Engineer: The target is the heat shock protein Hsp15 from Paracoccus: MSETAETLRLDKWLFFARFFKSRGVAAERIERGGIRLNGQPCRKPGRAIRPGDLIVISAFGHLRCIRVTALPERRGPASEARESYEILDDGAAQKSG

The starting minibinder is: SAEQVYIHRQKARAFVDVMADRLSRGKITKRQLRREARAYARQLRRRPEYRDIADEHDRLVREVLRAADAAEQ

Predicted complex (target, then binder):
Amino acid sequence: MSETAETLRLDKWLFFARFFKSRGVAAERIERGGIRLNGQPCRKPGRAIRPGDLIVISAFGHLRCIRVTALPERRGPASEARESYEILDDGAAQKSG
Amino acid sequence: SAEQVYIHRQKARAFVDVMADRLSRGKITKRQLRREARAYARQLRRRPEYRDIADEHDRLVREVLRAADAAEQ
């Protein structure tokens, strides 16, 4: 392992982790707002993320707070994608439009 | 827990950002935004530890609606 921590662009990660169907859609959704990274709004699709980062995103009809646990090298099957993050919220008082 | 309060605060802020975007793009009306925001605030207030989050959320919603009103002038 190198001393430099591995990172991945937010738009690629969201695409690889299957939150969006293409990298272009992911980039567009990031630029529109509503995604938060480590407690701050993020509108930069190229923002570098790493394991341990916290993302708030609208997914599957609900707002979710997730922790990045891995940086996949490709958009793999759904089972692989689910291994790249952990859902942190307890399901109380949440819904996206 | 303190972690859950933090998580729910970030989600409430993200909710307002999402609704503001949808309103500006004509995907929802002000009435629909008010309805959904009230429902979310009510859910937050079921837990005393989220009351300050609900208060902040209500303030942010009012700011979004005021900005939308000003844009119509």
């Amino acid at each position: 392992m190198s001393e430099t921590a591995e990172t991945l662009r937010l738009d690629k990660w969201l695409f690889f982790a299957r939150f969006f169907k293409s990298r272009g859609v992911a980039a567009e959704r990031i630029e529109r707002g509503g995604i938060r990274l480590n407690g701050q709004p993020c509108r930069k699709p190229g923002r570098a993320i790493r394991p341990g980062d916290l993302i708030v995103i609208s997914a599957f009809g609900h707002l979710r707070c997730i922790r990045v646990t891995a940086l996949p090298e490709r958009r793999g099957p759904a089972s692989e994608a689910r291994e790249s993050y952990e859902i942190l919220d307890d399901g109380a008082a949440q819904k996206s439009g | 827990s303190a972690e859950q309060v933090y998580i729910h605060r970030q989600k409430a802020r993200a909710f307002v950002d999402v609704m503001a975007d949808r309103l500006s793009r004509g995907k929802i009306t002000k009435r629909q935004l008010r309805r959904e925001a009230r429902a979310y605030a009510r859910q937050l207030r079921r837990r005393p530890e989220y009351r300050d989050i609900a208060d902040e959320h209500d303030r942010l919603v009012r700011e979004v609606l005021r900005a939308a009103d000003a844009a119509e002038q």

Where do they meet?

Analyst: The binder's first helix lies across target strands carrying R36, V56, L63 and C65, reaching R32 on a helix and L88 to D90 in the target's tail. All structures and binding changes here are a model's predictions, not observations.

Engineer: What does the first step, D21E with H57F, do?

Analyst: It is predicted to improve binding and becomes the current lead. Binder D21 only touches target R32, while the longer glutamate adds a salt bridge, a plausible reason. Position 57, in the third helix, has no lasting target contact either way.

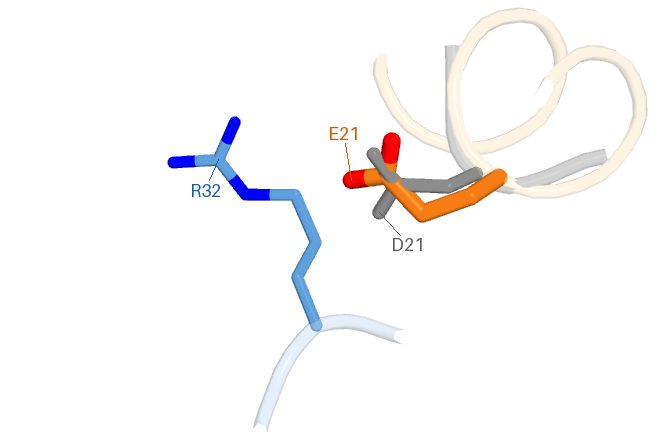
D21E beside target R32, with the old side chain gray, the new one orange and target residues blue. Only one of the repeated predictions is pictured each time, with dashes for its possible hydrogen bonds; the text follows the consensus of the predictions, so the two can differ.

Engineer: What about Q4Y, Q10E and R13D?

Analyst: That variant is far less likely to bind, by the model, which cannot place it reliably. In the current lead, binder Q4 hydrogen-bonds to the target's tail, and Q10 and R13 meet target R36. Acids might seem to suit that arginine, and the contacts don't identify the cause.

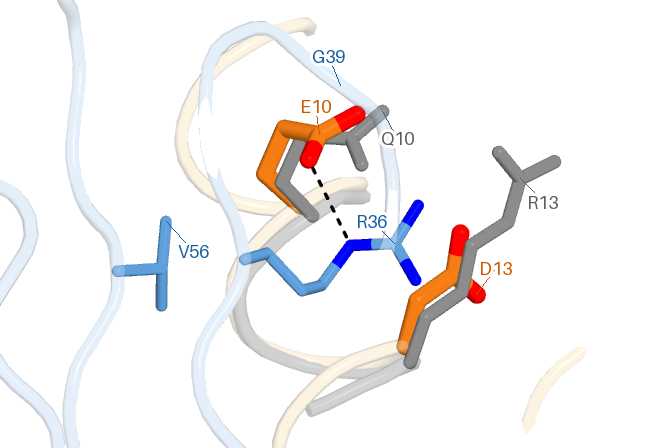
Q10E and R13D with target R36, G39 and V56.

Engineer: And Y6F, Q10K and K11V?

Analyst: The calculation strongly disfavors them and finds no dependable pose. Binder Y6 is peripheral, but lysine at 10 would bring positive charge toward target R36, and valine cannot replace K11's salt bridge to target D89. Either could contribute.

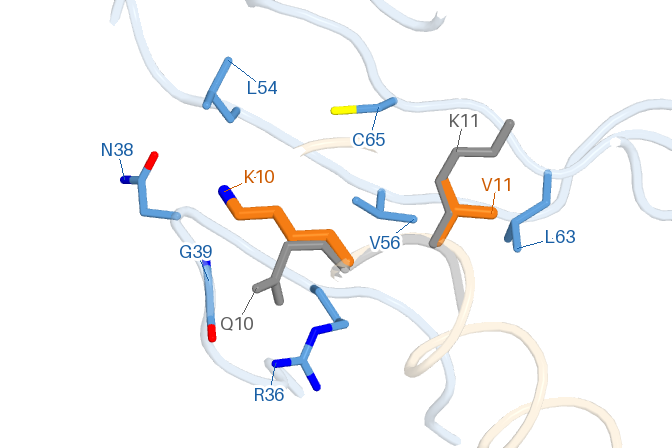
K11V and Q10K laid onto the earlier design's pose, with target R36, V56, L63 and C65.

Engineer: How do I7K and M19F fare?

Analyst: They are predicted to impair binding severely, leaving the pose uncertain. Binder I7 nestles against target C65, L88 and D89, and M19 touches target K95. Putting a charge into I7's largely nonpolar spot is probably costly, though it isn't isolated.

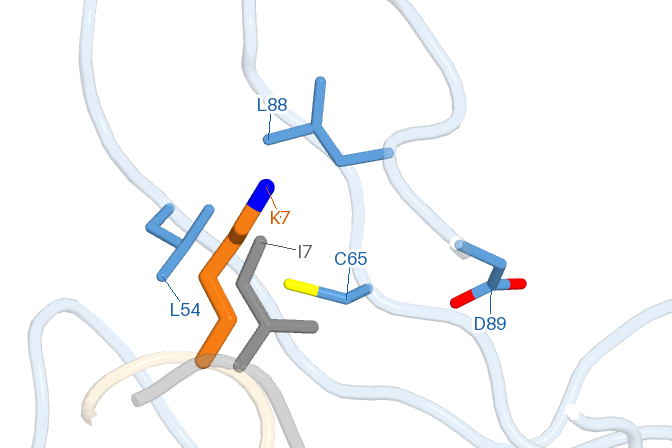
I7K with target L54, C65, L88 and D89.

Engineer: What happens with R22Y and L44W?

Analyst: Predicted binding diminishes sharply. Binder R22 bonds to target G97's backbone, and L44, in the second helix, rests on target A93. Neither aromatic replacement holds a contact, and binder Q4 lets go too, suggesting that the bulk unsettles the tail.

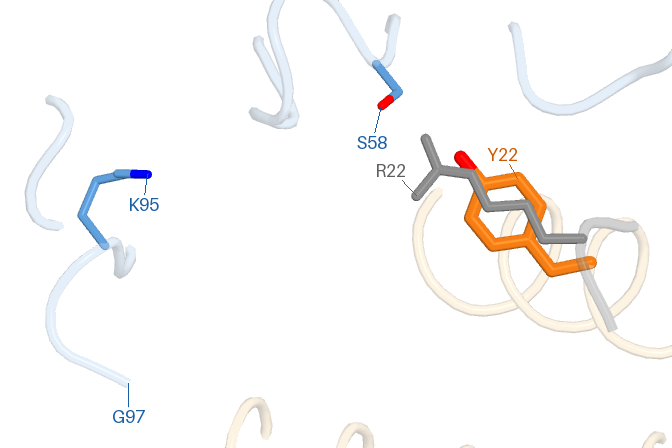
R22Y with target S58, K95 and G97.

Engineer: Next, R25L with Y40F?

Analyst: This pair is heavily disfavored by the calculation. Leucine removes a like-charge pairing with target R32 but hardly reaches it. Binder residue 40 keeps target A93 and trades Q94 for L63, while binder K11 loses target C65. These shifts don't readily explain so large a drop.

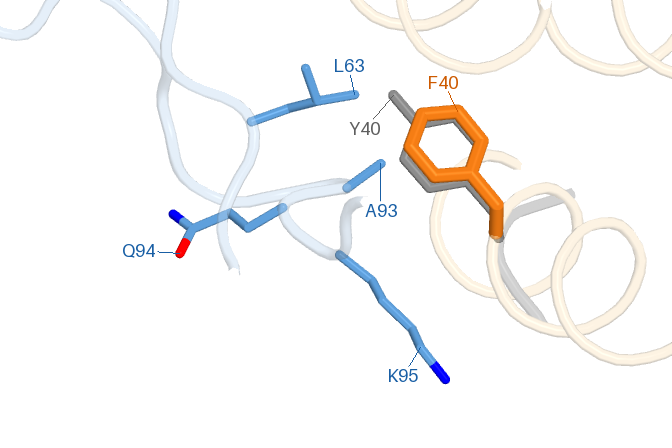
Y40F with target L63, A93, Q94 and K95.

Engineer: And R13L with A14L?

Analyst: They are predicted to boost binding, so this is now the current lead. Binder L13 keeps contact with target R36 without arginine's repulsion. A14 touches target R36, V56 and L63; leucine also reaches G34, I35, I57 and S58. Better filling and charge relief probably both help.

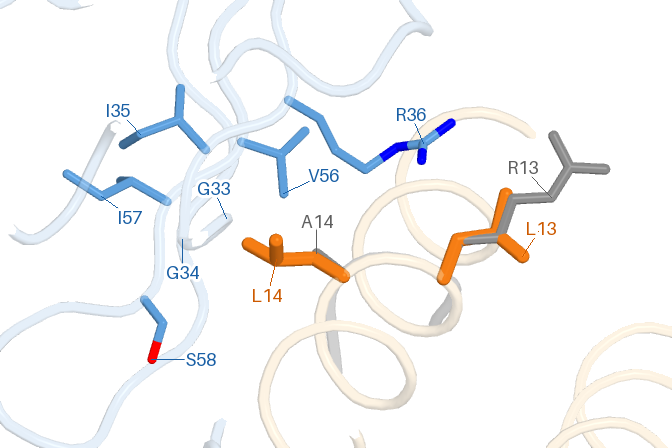
A14L and R13L with target G34, I35, R36, V56, I57 and S58.

Engineer: What do Q10L and V18L do?

Analyst: Predicted binding is about unchanged, and the current lead stays. Binder residue 10 exchanges its hydrogen bond to target R36 for nonpolar contact with G39 and V56. Residue 18 still only grazes the target, and binder L14 loses target R36 and S58. Gains and losses may cancel.

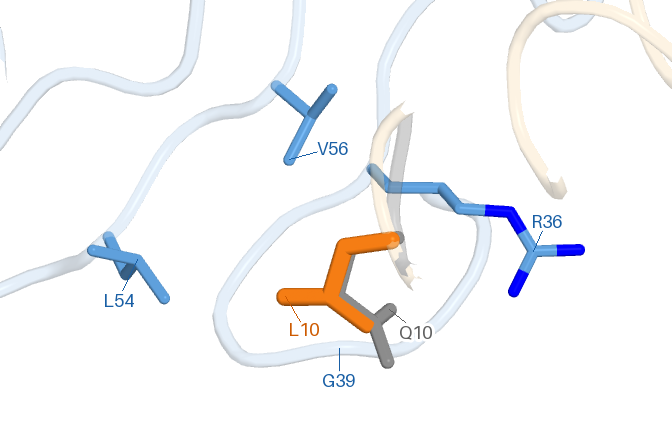
Q10L with target R36, G39, L54 and V56.

Engineer: How about K11R and E21Q?

Analyst: The design is less likely to bind, by the model. Binder R11 keeps the salt bridge to target D89 but loses V56 and the backbone bond to A93, and binder Q4 releases target D90. Q21 adds a backbone bond to target R32 but lacks a complementary charge. Either substitution could be responsible.

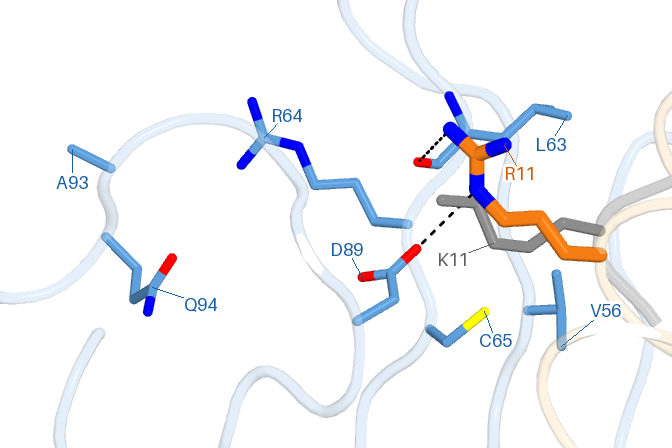
K11R with target V56, L63, C65, D89 and A93.

Engineer: Then Q4K with F15N?

Analyst: The calculation sees little difference, so neither is kept. Binder K4 gives up glutamine's bonds to the backbone of target L88 and D90, while N15 keeps target L63 but loses S96. Binder H8 and K11 also lose tail contacts. The contacts don't explain this tolerance.

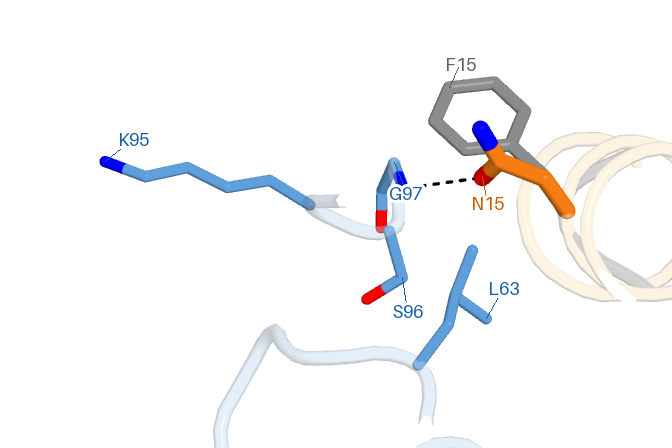
F15N with target L63, K95, S96 and G97.

Engineer: What about L14E, Y40F and Y50K?

Analyst: They are predicted to impair binding greatly, with no trustworthy pose. Glutamate would bury a charge where binder L14 covers target V56 and L63. Y40 also touches L63, and Y50, in a binder loop, hydrogen-bonds to target D90. The buried charge is a likely cause, but not a separable one.

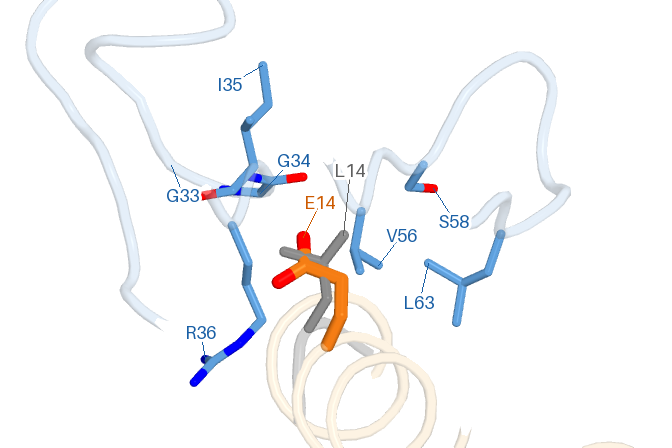
L14E with target G34, I35, R36, V56, S58 and L63.

Engineer: And R25F with Q43R?

Analyst: The calculation disfavors them. Binder F25 only skims target R32, where arginine lies against it. R43 touches more of the tail, moving its backbone bond from target Q94 to A93, but binder K11 loses its own bond there and D17 loses its salt bridge to target R36. Those losses may outweigh the gains.

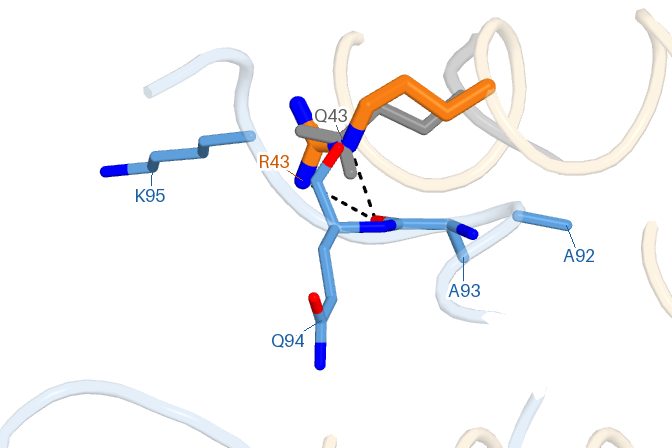
Q43R with target A92, A93, Q94 and K95.

Engineer: What comes of M19P and R47Q?

Analyst: The variant is much less likely to bind, by the model. Proline loses binder M19's contact with target G97 and probably distorts the first helix. Glutamine, in the binder's loop, cannot keep R47's salt bridge to target D90 and scarcely meets A92.

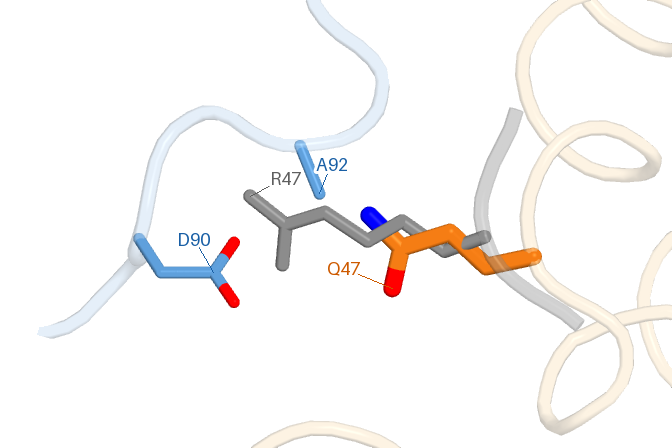
R47Q with target D90 and A92.

Engineer: How do E3A, E36R and E72A fare?

Analyst: They are favored by the calculation and carried into the current lead. Binder E36 only brushes target S96, whereas arginine lies against G97 and bonds to its backbone. Binder H8, M19 and Q43 gain tail contacts too, which may offset losing E3's salt bridge to target R67. Binder position 72 stays clear of the target.

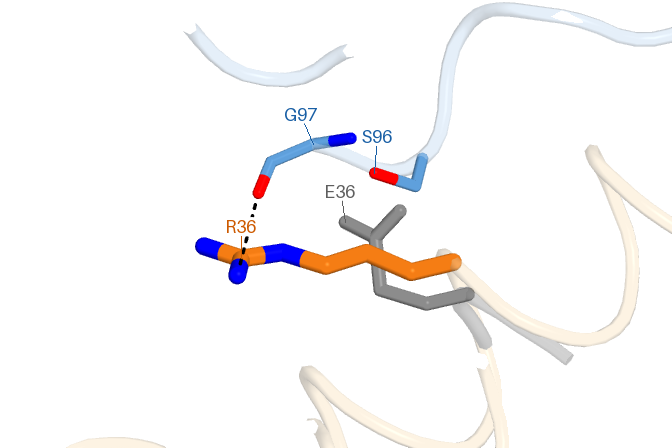
Binder E36R with target S96 and G97.

Engineer: And V18T with R36Q on the binder?

Analyst: That step is predicted to diminish binding. Binder Q36 still touches target G97 but loses the backbone bond, perhaps for lack of reach. T18 remains marginal beside target G33 and G34, while binder M19 and E21 lose target S96 and R32, respectively.

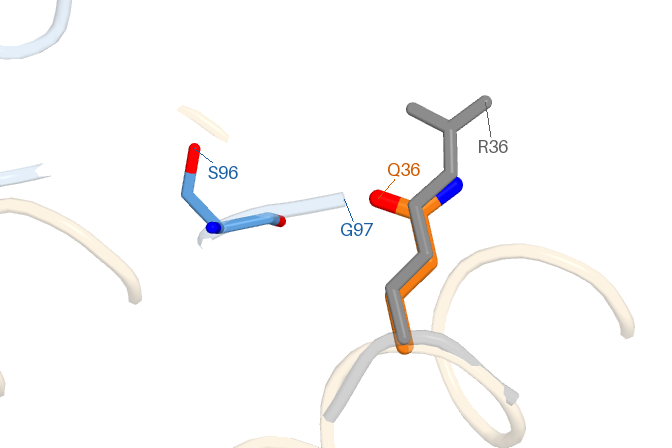
Binder R36Q with target S96 and G97.

Engineer: What about I7M and L44I?

Analyst: They are predicted to impair binding markedly. Binder M7 keeps target C65 and L88 but loses D89, I44 leaves target A93, and binder Q4's backbone bonds vanish. Both substitutions stay nonpolar, so shape seems to matter here.

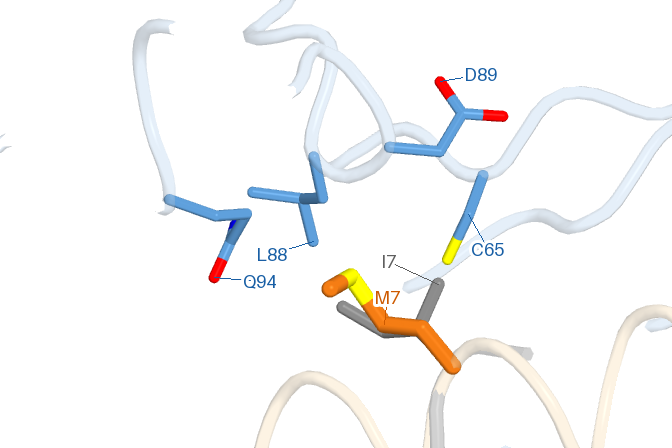
I7M with target C65, L88, D89 and Q94.

Engineer: And K11R with R36Y on the binder?

Analyst: The calculation strongly disfavors the pair. Binder R11 again keeps target D89 while losing V56 and A93, Y36 loses target G97, and binder H8 slips off target A92 and A93. The tail appears to be loosened at several points.

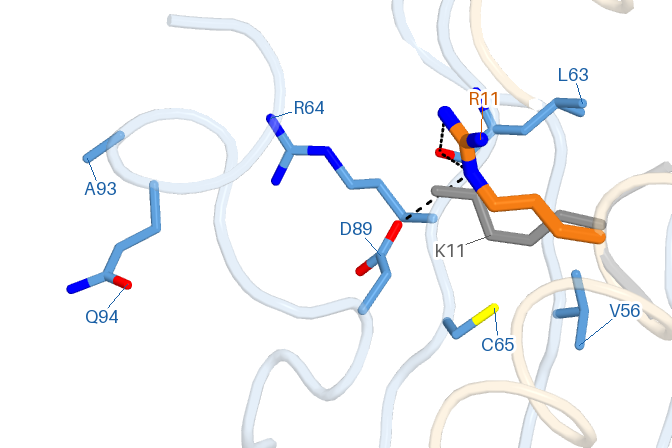
K11R with target V56, L63, C65, D89 and A93.

Engineer: Which design comes out best overall?

Analyst: The one carrying E3A, R13L, A14L, D21E, E36R, H57F and E72A. It is far more likely to bind than the start, by the model, and its predicted interface is confident.

Its sequence is: SAAQVYIHRQKALLFVDVMAERLSRGKITKRQLRRRARAYARQLRRRPEYRDIADEFDRLVREVLRAADAAAQ

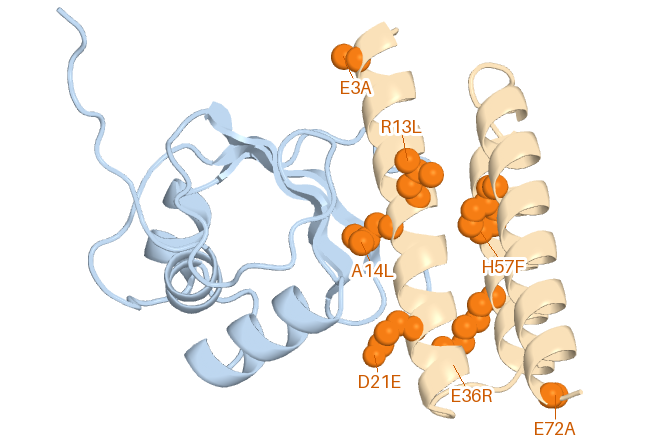
The final complex, target pale blue and binder pale orange, with side chains that differ from the start as orange spheres.

Engineer: So what does this target want from a binder?

Analyst: The predictions favor a helix with nonpolar side chains against the target's strands: leucine at 14 over V56 and L63, isoleucine at 7 against C65 and L88, and leucine at 13 beside target R36. They also favor lysine at 11 for target D89, glutamate at 21 for target R32, and arginine at 25 despite its like charge.

For the target's tail, they favor binder R36 at G97, Y40 and L44 at A93, and R47 and Y50 at D90. Binder positions 4, 10, 15 and 18 tolerate some change.

Substitutions always come in groups, so individual roles are inferred. With that caveat, the predictions argue against charges at 7 or 14, proline within the first helix, replacing K11 even with arginine, and reshaping L44.